# Shaping a minibinder against a fish guanylate kinase

Our target was guanylate kinase from a teleost fish, the enzyme that converts GMP to GDP. Its site spanned helices, strands and loops, mixing aromatic side chains with charges of both signs.

Here is the target sequence: MRDHAEEKAMAGPRPVVMSGPSGAGKSTLLKKLLKEFEGVFGFSVSHTTRSPRPGEENGKDYHYVTREVMKAAIANGEFIENAEFSGNMYGTSKAAVQAVQAKNMICILDIDMQGVKNIKRTDLNPIYVSIQPPSMEILEKRLRDRKTESEESLQKRLHAAKVDMEISKEPGLFDVVIINDDLDVAYGKLKDAVLEEIQKVRDANKS

We began with this helical, 69-residue minibinder: MVKKLSKEQREELIEKLLEALDGDPFMQNLLYSVAMEDDPEKLEEFMENIREEFPEMYELYKRYVAENQ

The two are predicted to dock like this:
Amino acid sequence: MRDHAEEKAMAGPRPVVMSGPSGAGKSTLLKKLLKEFEGVFGFSVSHTTRSPRPGEENGKDYHYVTREVMKAAIANGEFIENAEFSGNMYGTSKAAVQAVQAKNMICILDIDMQGVKNIKRTDLNPIYVSIQPPSMEILEKRLRDRKTESEESLQKRLHAAKVDMEISKEPGLFDVVIINDDLDVAYGKLKDAVLEEIQKVRDANKS
Amino acid sequence: MVKKLSKEQREELIEKLLEALDGDPFMQNLLYSVAMEDDPEKLEEFMENIREEFPEMYELYKRYVAENQ
Repeated sequence: MRDHAEEKAMAGPRPVVMSGPSGAGKSTLLKKLLKEFEGVFGFSVSHTTRSPRPGEENGKDYHYVTREVMKAAIANGEFIENAEFSGNMYGTSKAAVQAVQAKNMICILDIDMQGVKNIKRTDLNPIYVSIQPPSMEILEKRLRDRKTESEESLQKRLHAAKVDMEISKEPGLFDVVIINDDLDVAYGKLKDAVLEEIQKVRDANKS
Repeated sequence: MVKKLSKEQREELIEKLLEALDGDPFMQNLLYSVAMEDDPEKLEEFMENIREEFPEMYELYKRYVAENQ
């Protein structure tokens, strides 16, 4: 009895991985979720090789590390994803996700397909959610209605989205694939996918 | 400058920025973290940090702020 309770408390809530192509409505759904369940969700503190600016605090804004330290940590498998912008490296470490879990919060991870595959190799045991448009035709209409892109840019986005949609159908890759046609229906499905974890967090916070 | 935006205007700006970051989920994840704080100064710092990498987004941000003051 006691040992089972200690194991659950040490594990913390399962993170939620959100993936999906441009124009699928992922950000709108996530925003609704975060607003409905305040205090339940959190985001990991990223690492950066950028120098801290005035007012920034290590461990709060970023974990500030050298490029050498970060490269070594990547080689040791300590990061689930990383990227480089303007000569600086950025990354999400497994430990940073676990730090959110330790606060009894559900860590949200908005990541691409490579990140999904990387997390599969860890013992984090997240809930994997894919958000997809109903069809490429509807996606094209949504992207064109934004009126912000050249035709060339739009075709590149549509190609990438088609590839993403095909990969999302791979057996075992996602726990749930949500087709975002009607926003309220899609939101209901997202909420259902994570509701058990939400309830675990809420029950623990009442103590 | 950013302080002049209403909460609703800041939310609209965040949505536009997330759309511009479509296809870069790592940066979207960082913007979500900033957005949850709902702190205009933190949003401004975020935009200054990505100005060189995402100049079109930075211009969108500046235009939105200028047009809504």

Every structure and binding outcome here came from computation, and none was measured. A script chose the replacements, and each mutant was compared with the best design so far, which I'll call the reference.

## The binder's first loop and second helix

The first mutant combined D22L and E53D. Binder D22, in the loop, hydrogen-bonded to target S22 and G23 and formed a salt bridge with R146; binder E53, in helix 3, rested against target F85 and S86. In the model, the pair appeared to leave the binder worse at binding. No reliable pose emerged, so I can only suspect that leucine removed a polar anchor.

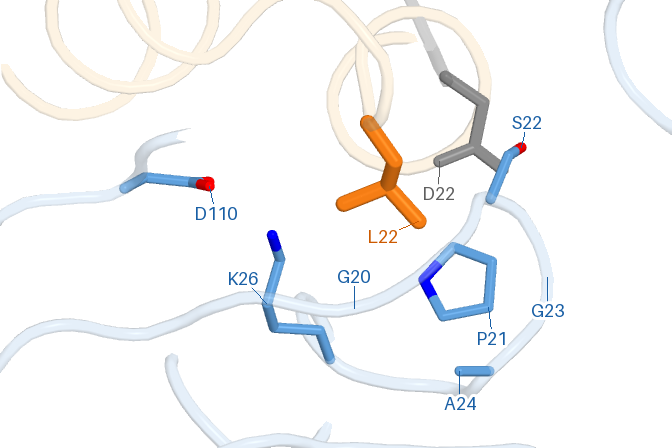
D22L near target S22 and G23, with the old side chain gray, the new one orange and target residues blue. Throughout, dashed lines are the polar contacts of just the one model drawn; the text follows the consensus of the predictions, so the two can differ.

Next came L30R, where the helix 2 leucine had leaned on target Y62. Against the reference, the prediction was stronger binding. Arginine kept that contact and added a salt bridge to target D61, probably because it offered both a long aliphatic stem and a positive tip. This became the reference.

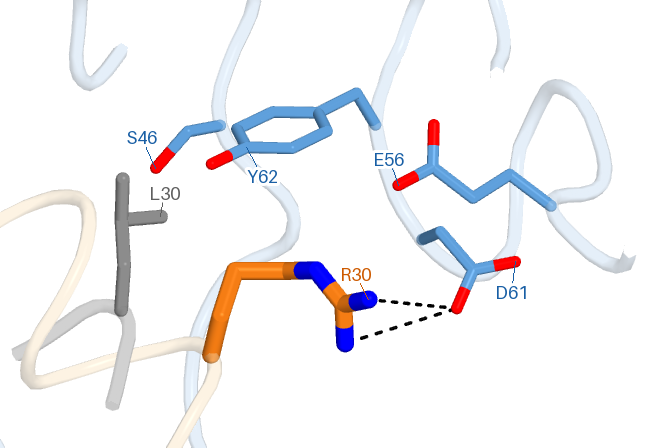
L30R beside target D61 and Y62.

P25Y, F26Q and E53S arrived together. Binder P25 had grazed target E81 and D110, binder F26 had nestled among target strand residues including F85, Y90 and G91, and binder E53 now bonded to target R50 and Y90. On assessment, the mutant was predicted to underperform the reference by a wide margin. Its placement was too uncertain to interpret, though lost aromatic packing was one possible cause.

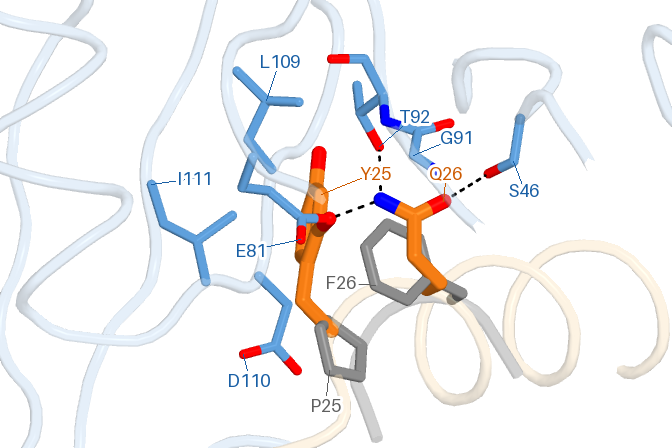
F26Q and P25Y near target E81, G91 and D110.

Then we tried F26H with R30N, replacing the ring on the target's strands and the arginine paired with target D61. Binding dropped, according to the model. Histidine hydrogen-bonded to target S46 and E81, and asparagine to target Y62. Those bonds apparently could not repay the combined loss of a hydrophobic ring and a salt bridge.

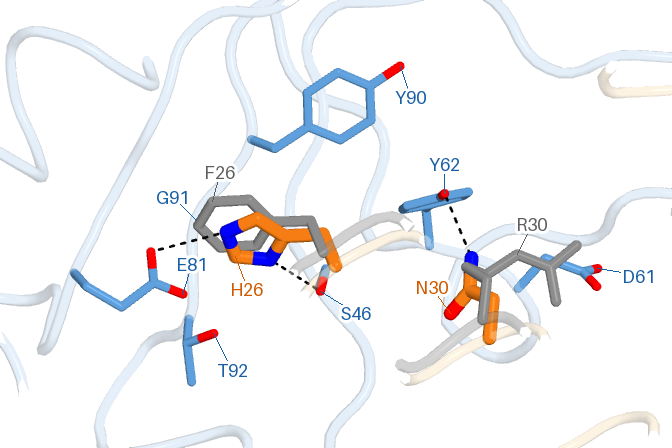
F26H and R30N with target S46, Y62 and E81.

## The second and third helices

In the N29T and E53D mutant, the outgoing asparagine had touched target F43 and bonded to the S44 backbone, while the glutamate had engaged target R50 and Y90. This variant was predicted to engage the target more strongly than the reference did. Threonine stayed against target F43, and the shorter aspartate formed a salt bridge with target R53. That change of partner may have helped, but neither replacement was tested alone. Both were carried forward.

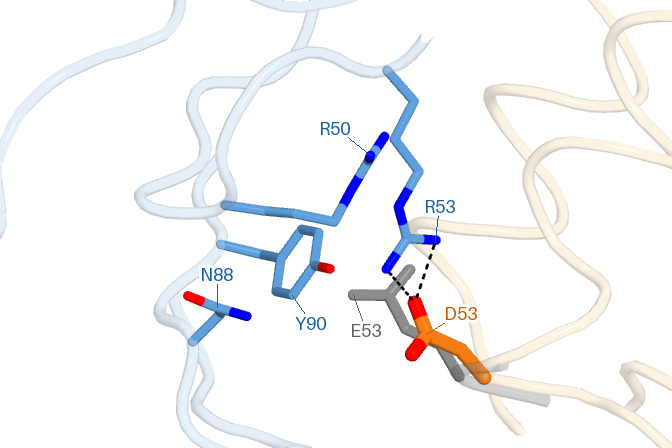
E53D among target R50, R53 and Y90.

E45Q altered a helix 3 glutamate lying against target G55. Its computed effect on binding was favorable, and it stayed. Glutamine settled against target P54, while binder F26 picked up target F85 and T92. Removing a negative charge near the loop bearing target E56 plausibly eased repulsion.

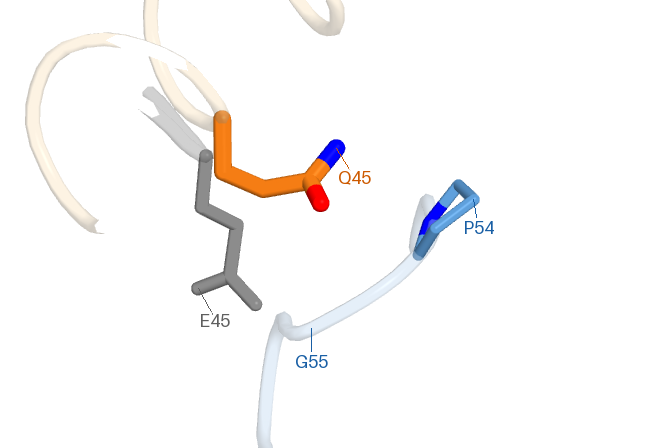
E45Q beside target P54 and G55.

R30L put leucine back in place of the arginine contacting target D61 and Y62. In the model, this appeared to leave the binder worse at binding. Leucine touched both residues but could make no salt bridge, supporting the idea that the charge mattered.

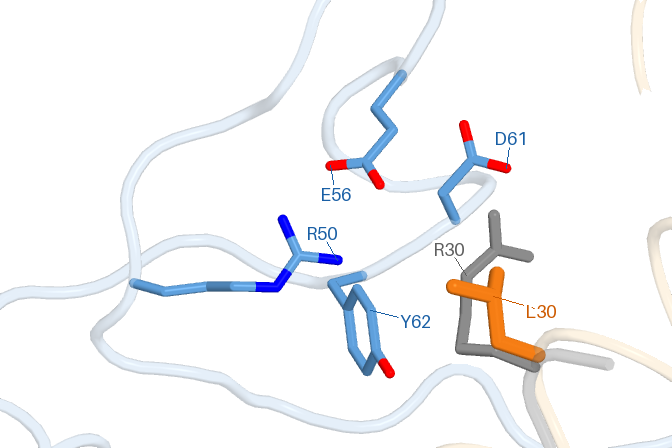
R30L near target D61 and Y62.

## Contacts with the target's helices and strands

L18K came with D53S. Binder L18, in helix 1, had lain against target S27 and K31, and binder D53 had contacted target R53 and S86. Compared with the reference, predicted binding was far weaker. Lysine only brushed the leucine's partners, serine traded the salt bridge for a hydrogen bond to target S86, and binder E11 lost its hold on target K31 and K35. Loosening two regions at once may explain the size of the drop.

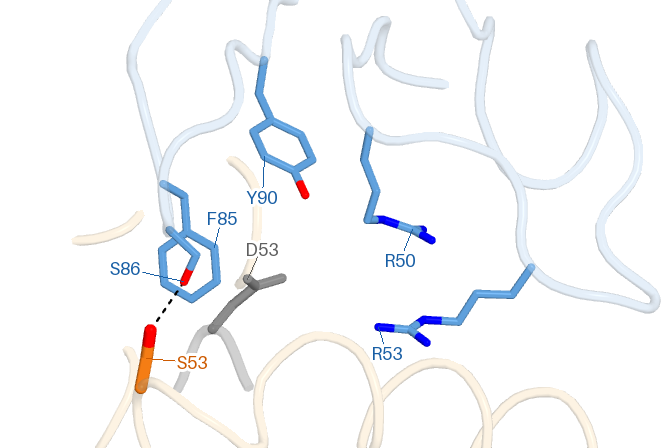
D53S with target R53, F85 and S86.

The next mutant carried D22L, R30N and Y32F. The aspartate had held target S22, G23, R146 and R157, the arginine had paired with target D61, and the tyrosine had covered target S27, L30 and F43. Assessed computationally, it fell far short of the reference. The binder shifted and both residues' salt bridges vanished, although asparagine hydrogen-bonded to target D61 and phenylalanine retained hydrophobic contacts. Lost charge pairing was a likely contributor.

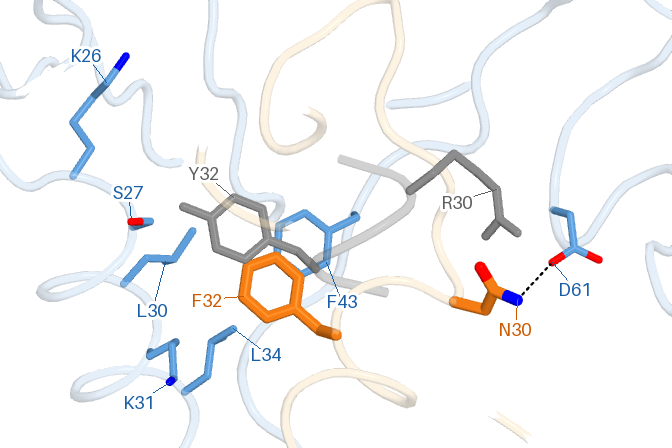
Y32F and R30N near target L30, L34, F43 and D61.

We then tried P25N with D53R. The proline had skimmed target E81, D110 and I111, and the aspartate had paired with target R53. Binding fell, per the model. Asparagine gained a hydrogen bond to target E81, but the new arginine found no lasting partner, perhaps repelled by the target's own arginine.

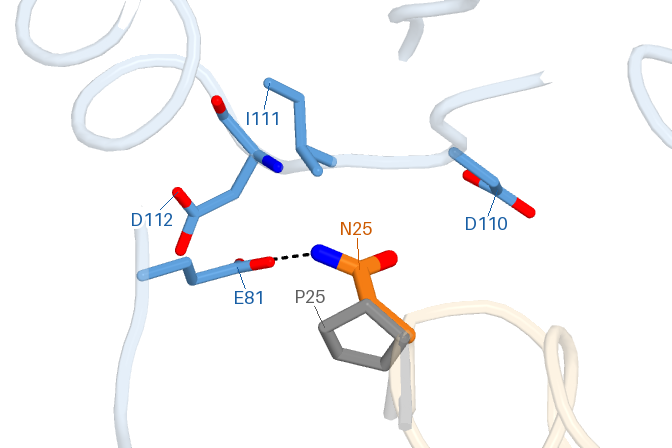
P25N beside target E81, D110 and I111.

D53Y changed that same salt-bridging aspartate on its own. This variant was predicted to engage the target far less strongly than the reference did. Tyrosine lay against target R50 and R53, while binder Q45 and N49 lost contacts with the same loop. Bulk seemed a poor substitute for negative charge.

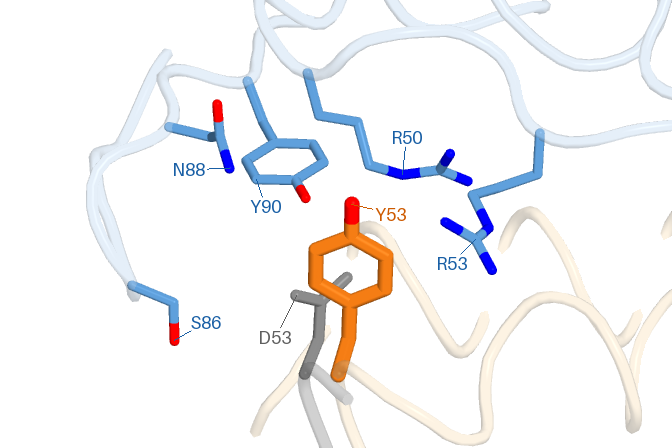
D53Y with target R50 and R53.

F26Y and D53G altered the ring on the target's strands and, again, the partner of target R53. The modelled effect on binding was detrimental. Tyrosine hydrogen-bonded to target E81 but lost touch with target N82, A83 and T92, and glycine made no stable contact. The missing salt bridge or a less stable helix could have been responsible, so we cannot single out the hydroxyl.

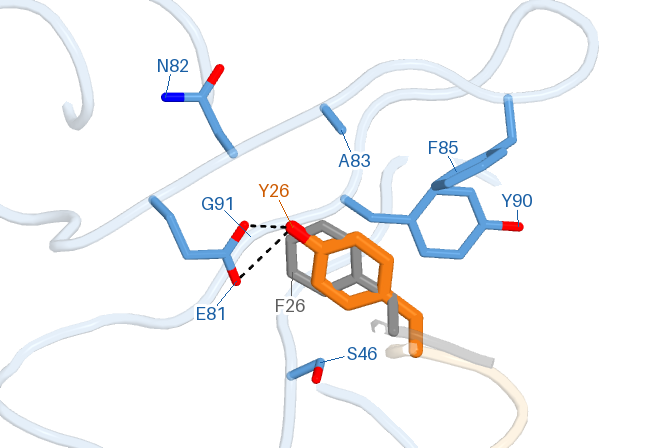
F26Y among target E81, F85 and Y90.

## Around the target's R146 and F43

Now consider D22E with M36Q. Binder D22 had formed a salt bridge with target R146 and hydrogen bonds to S22, G23 and R157; binder M36 had touched target L34 and F43. In the model, the pair appeared to leave the binder better at binding. Glutamate formed salt bridges with both arginines, while glutamine kept target F43 and bonded to the F41 backbone. Longer reach, the new hydrogen bond or both may have helped, and both replacements were kept.

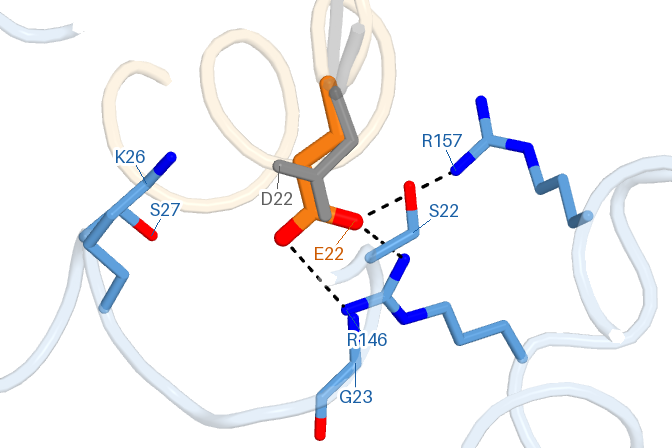
D22E with target S22, G23, R146 and R157.

E19R, D24F and S33A followed. Binder E19 had paired with target R146, binder D24 had lacked a consistent partner, and binder S33 had just reached target F43. Versus the reference, predicted binding was stronger, and all three joined the design. Phenylalanine met target F85, alanine remained marginal, and arginine sat against target R146 despite their like charges. Aromatic packing may have outweighed that repulsion, though the effects were not separated.

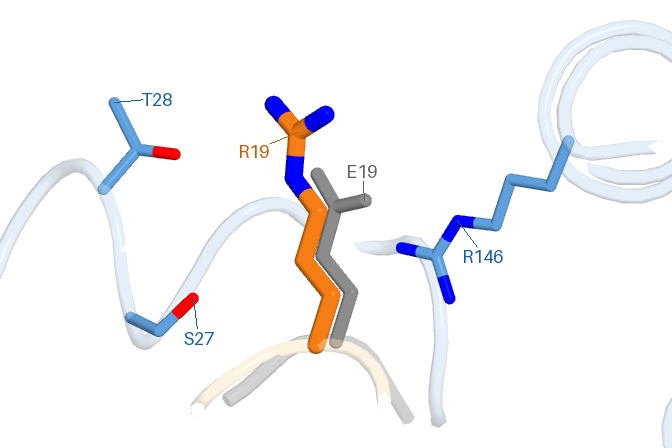
E19R near target S27, T28 and R146.

## Across the binder's three helices

E11L and R30I replaced a glutamate bonded to target K31 and K35 and the arginine on target D61 and Y62. When assessed, this mutant greatly underperformed the reference in predicted binding. Leucine lay against target L34 and K35, while isoleucine had no persistent contact. Giving up salt bridges on separate helices was probably costly.

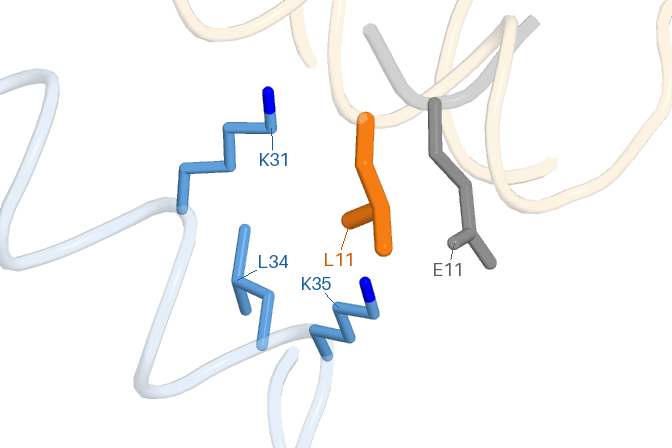
E11L near target K31, L34 and K35, with the old binder laid onto the new pose.

We tried E15M, F26V and E52Y together. Binder E15 had lightly touched target T28 and K31, binder F26 had contacted target E81, N82, Y90 and G91, and binder E52 had paired with target R53. Modelled binding dropped sharply. Methionine gained packing along the target helix, but valine reached only target Y90 and tyrosine held nothing steadily. Reduced strand coverage and the lost salt bridge were both plausible causes.

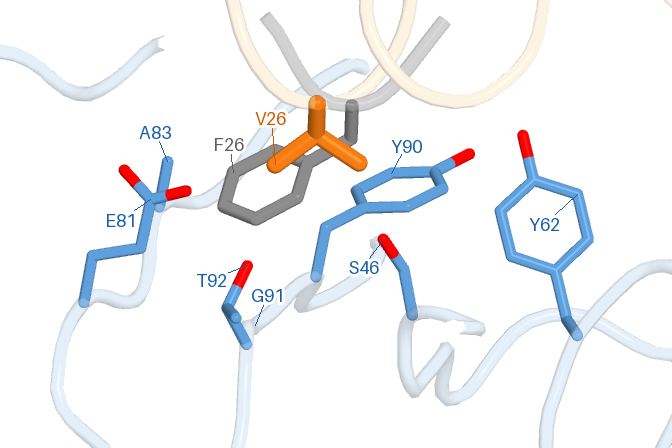
F26V among target E81, Y90 and G91.

I50L changed a helix 3 isoleucine that scarcely met target R53. This variant was predicted to engage the target about as strongly as the reference did. Leucine made no lasting contact, suggesting a conservative swap at a peripheral position. It was not retained.

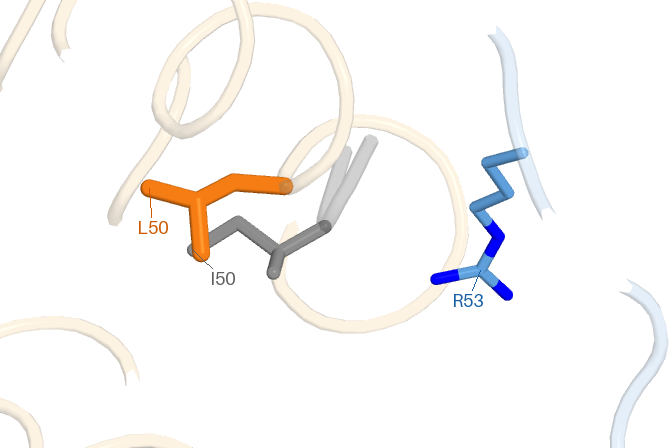
I50L near target R53.

## The interface as a whole

The best design carried E19R, D22E, D24F, N29T, L30R, S33A, M36Q, E45Q and E53D. Its predicted binding was far better than the starting design's, and its interface was modelled with confidence.

Here is its sequence: MVKKLSKEQREELIEKLLRALEGFPFMQTRLYAVAQEDDPEKLEQFMENIREDFPEMYELYKRYVAENQ

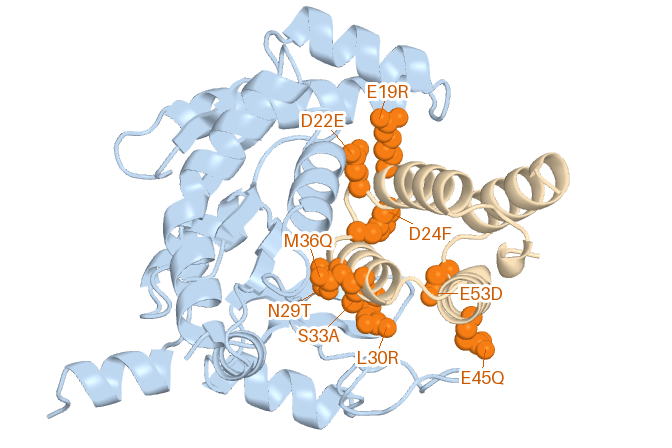
The final complex, with the target pale blue, the binder pale orange and side chains that differ from the start as orange spheres.

So what did this target want? The predictions most clearly favored arginine at binder position 30, facing target D61; aspartate at 53, facing target R53; and neutral glutamine over glutamate at 45. Single replacements supported each choice.

Less directly, they favored phenylalanine at binder position 26 against the target's strands, another at 24 against target F85, and an acidic side chain at 22 near target R146. Binder E11 and E52 supplied further salt bridges, while binder L18 and Y32 covered the target helix, and binder T29 and Q36 met target F43.

The predictions disfavored mutants that gave up the charge at binder position 22, 30 or 53, or made position 26 smaller or more polar, although the changes at 22 and 26 always came with others. Extra hydrogen bonds or hydrophobic contacts did not appear to rescue those designs.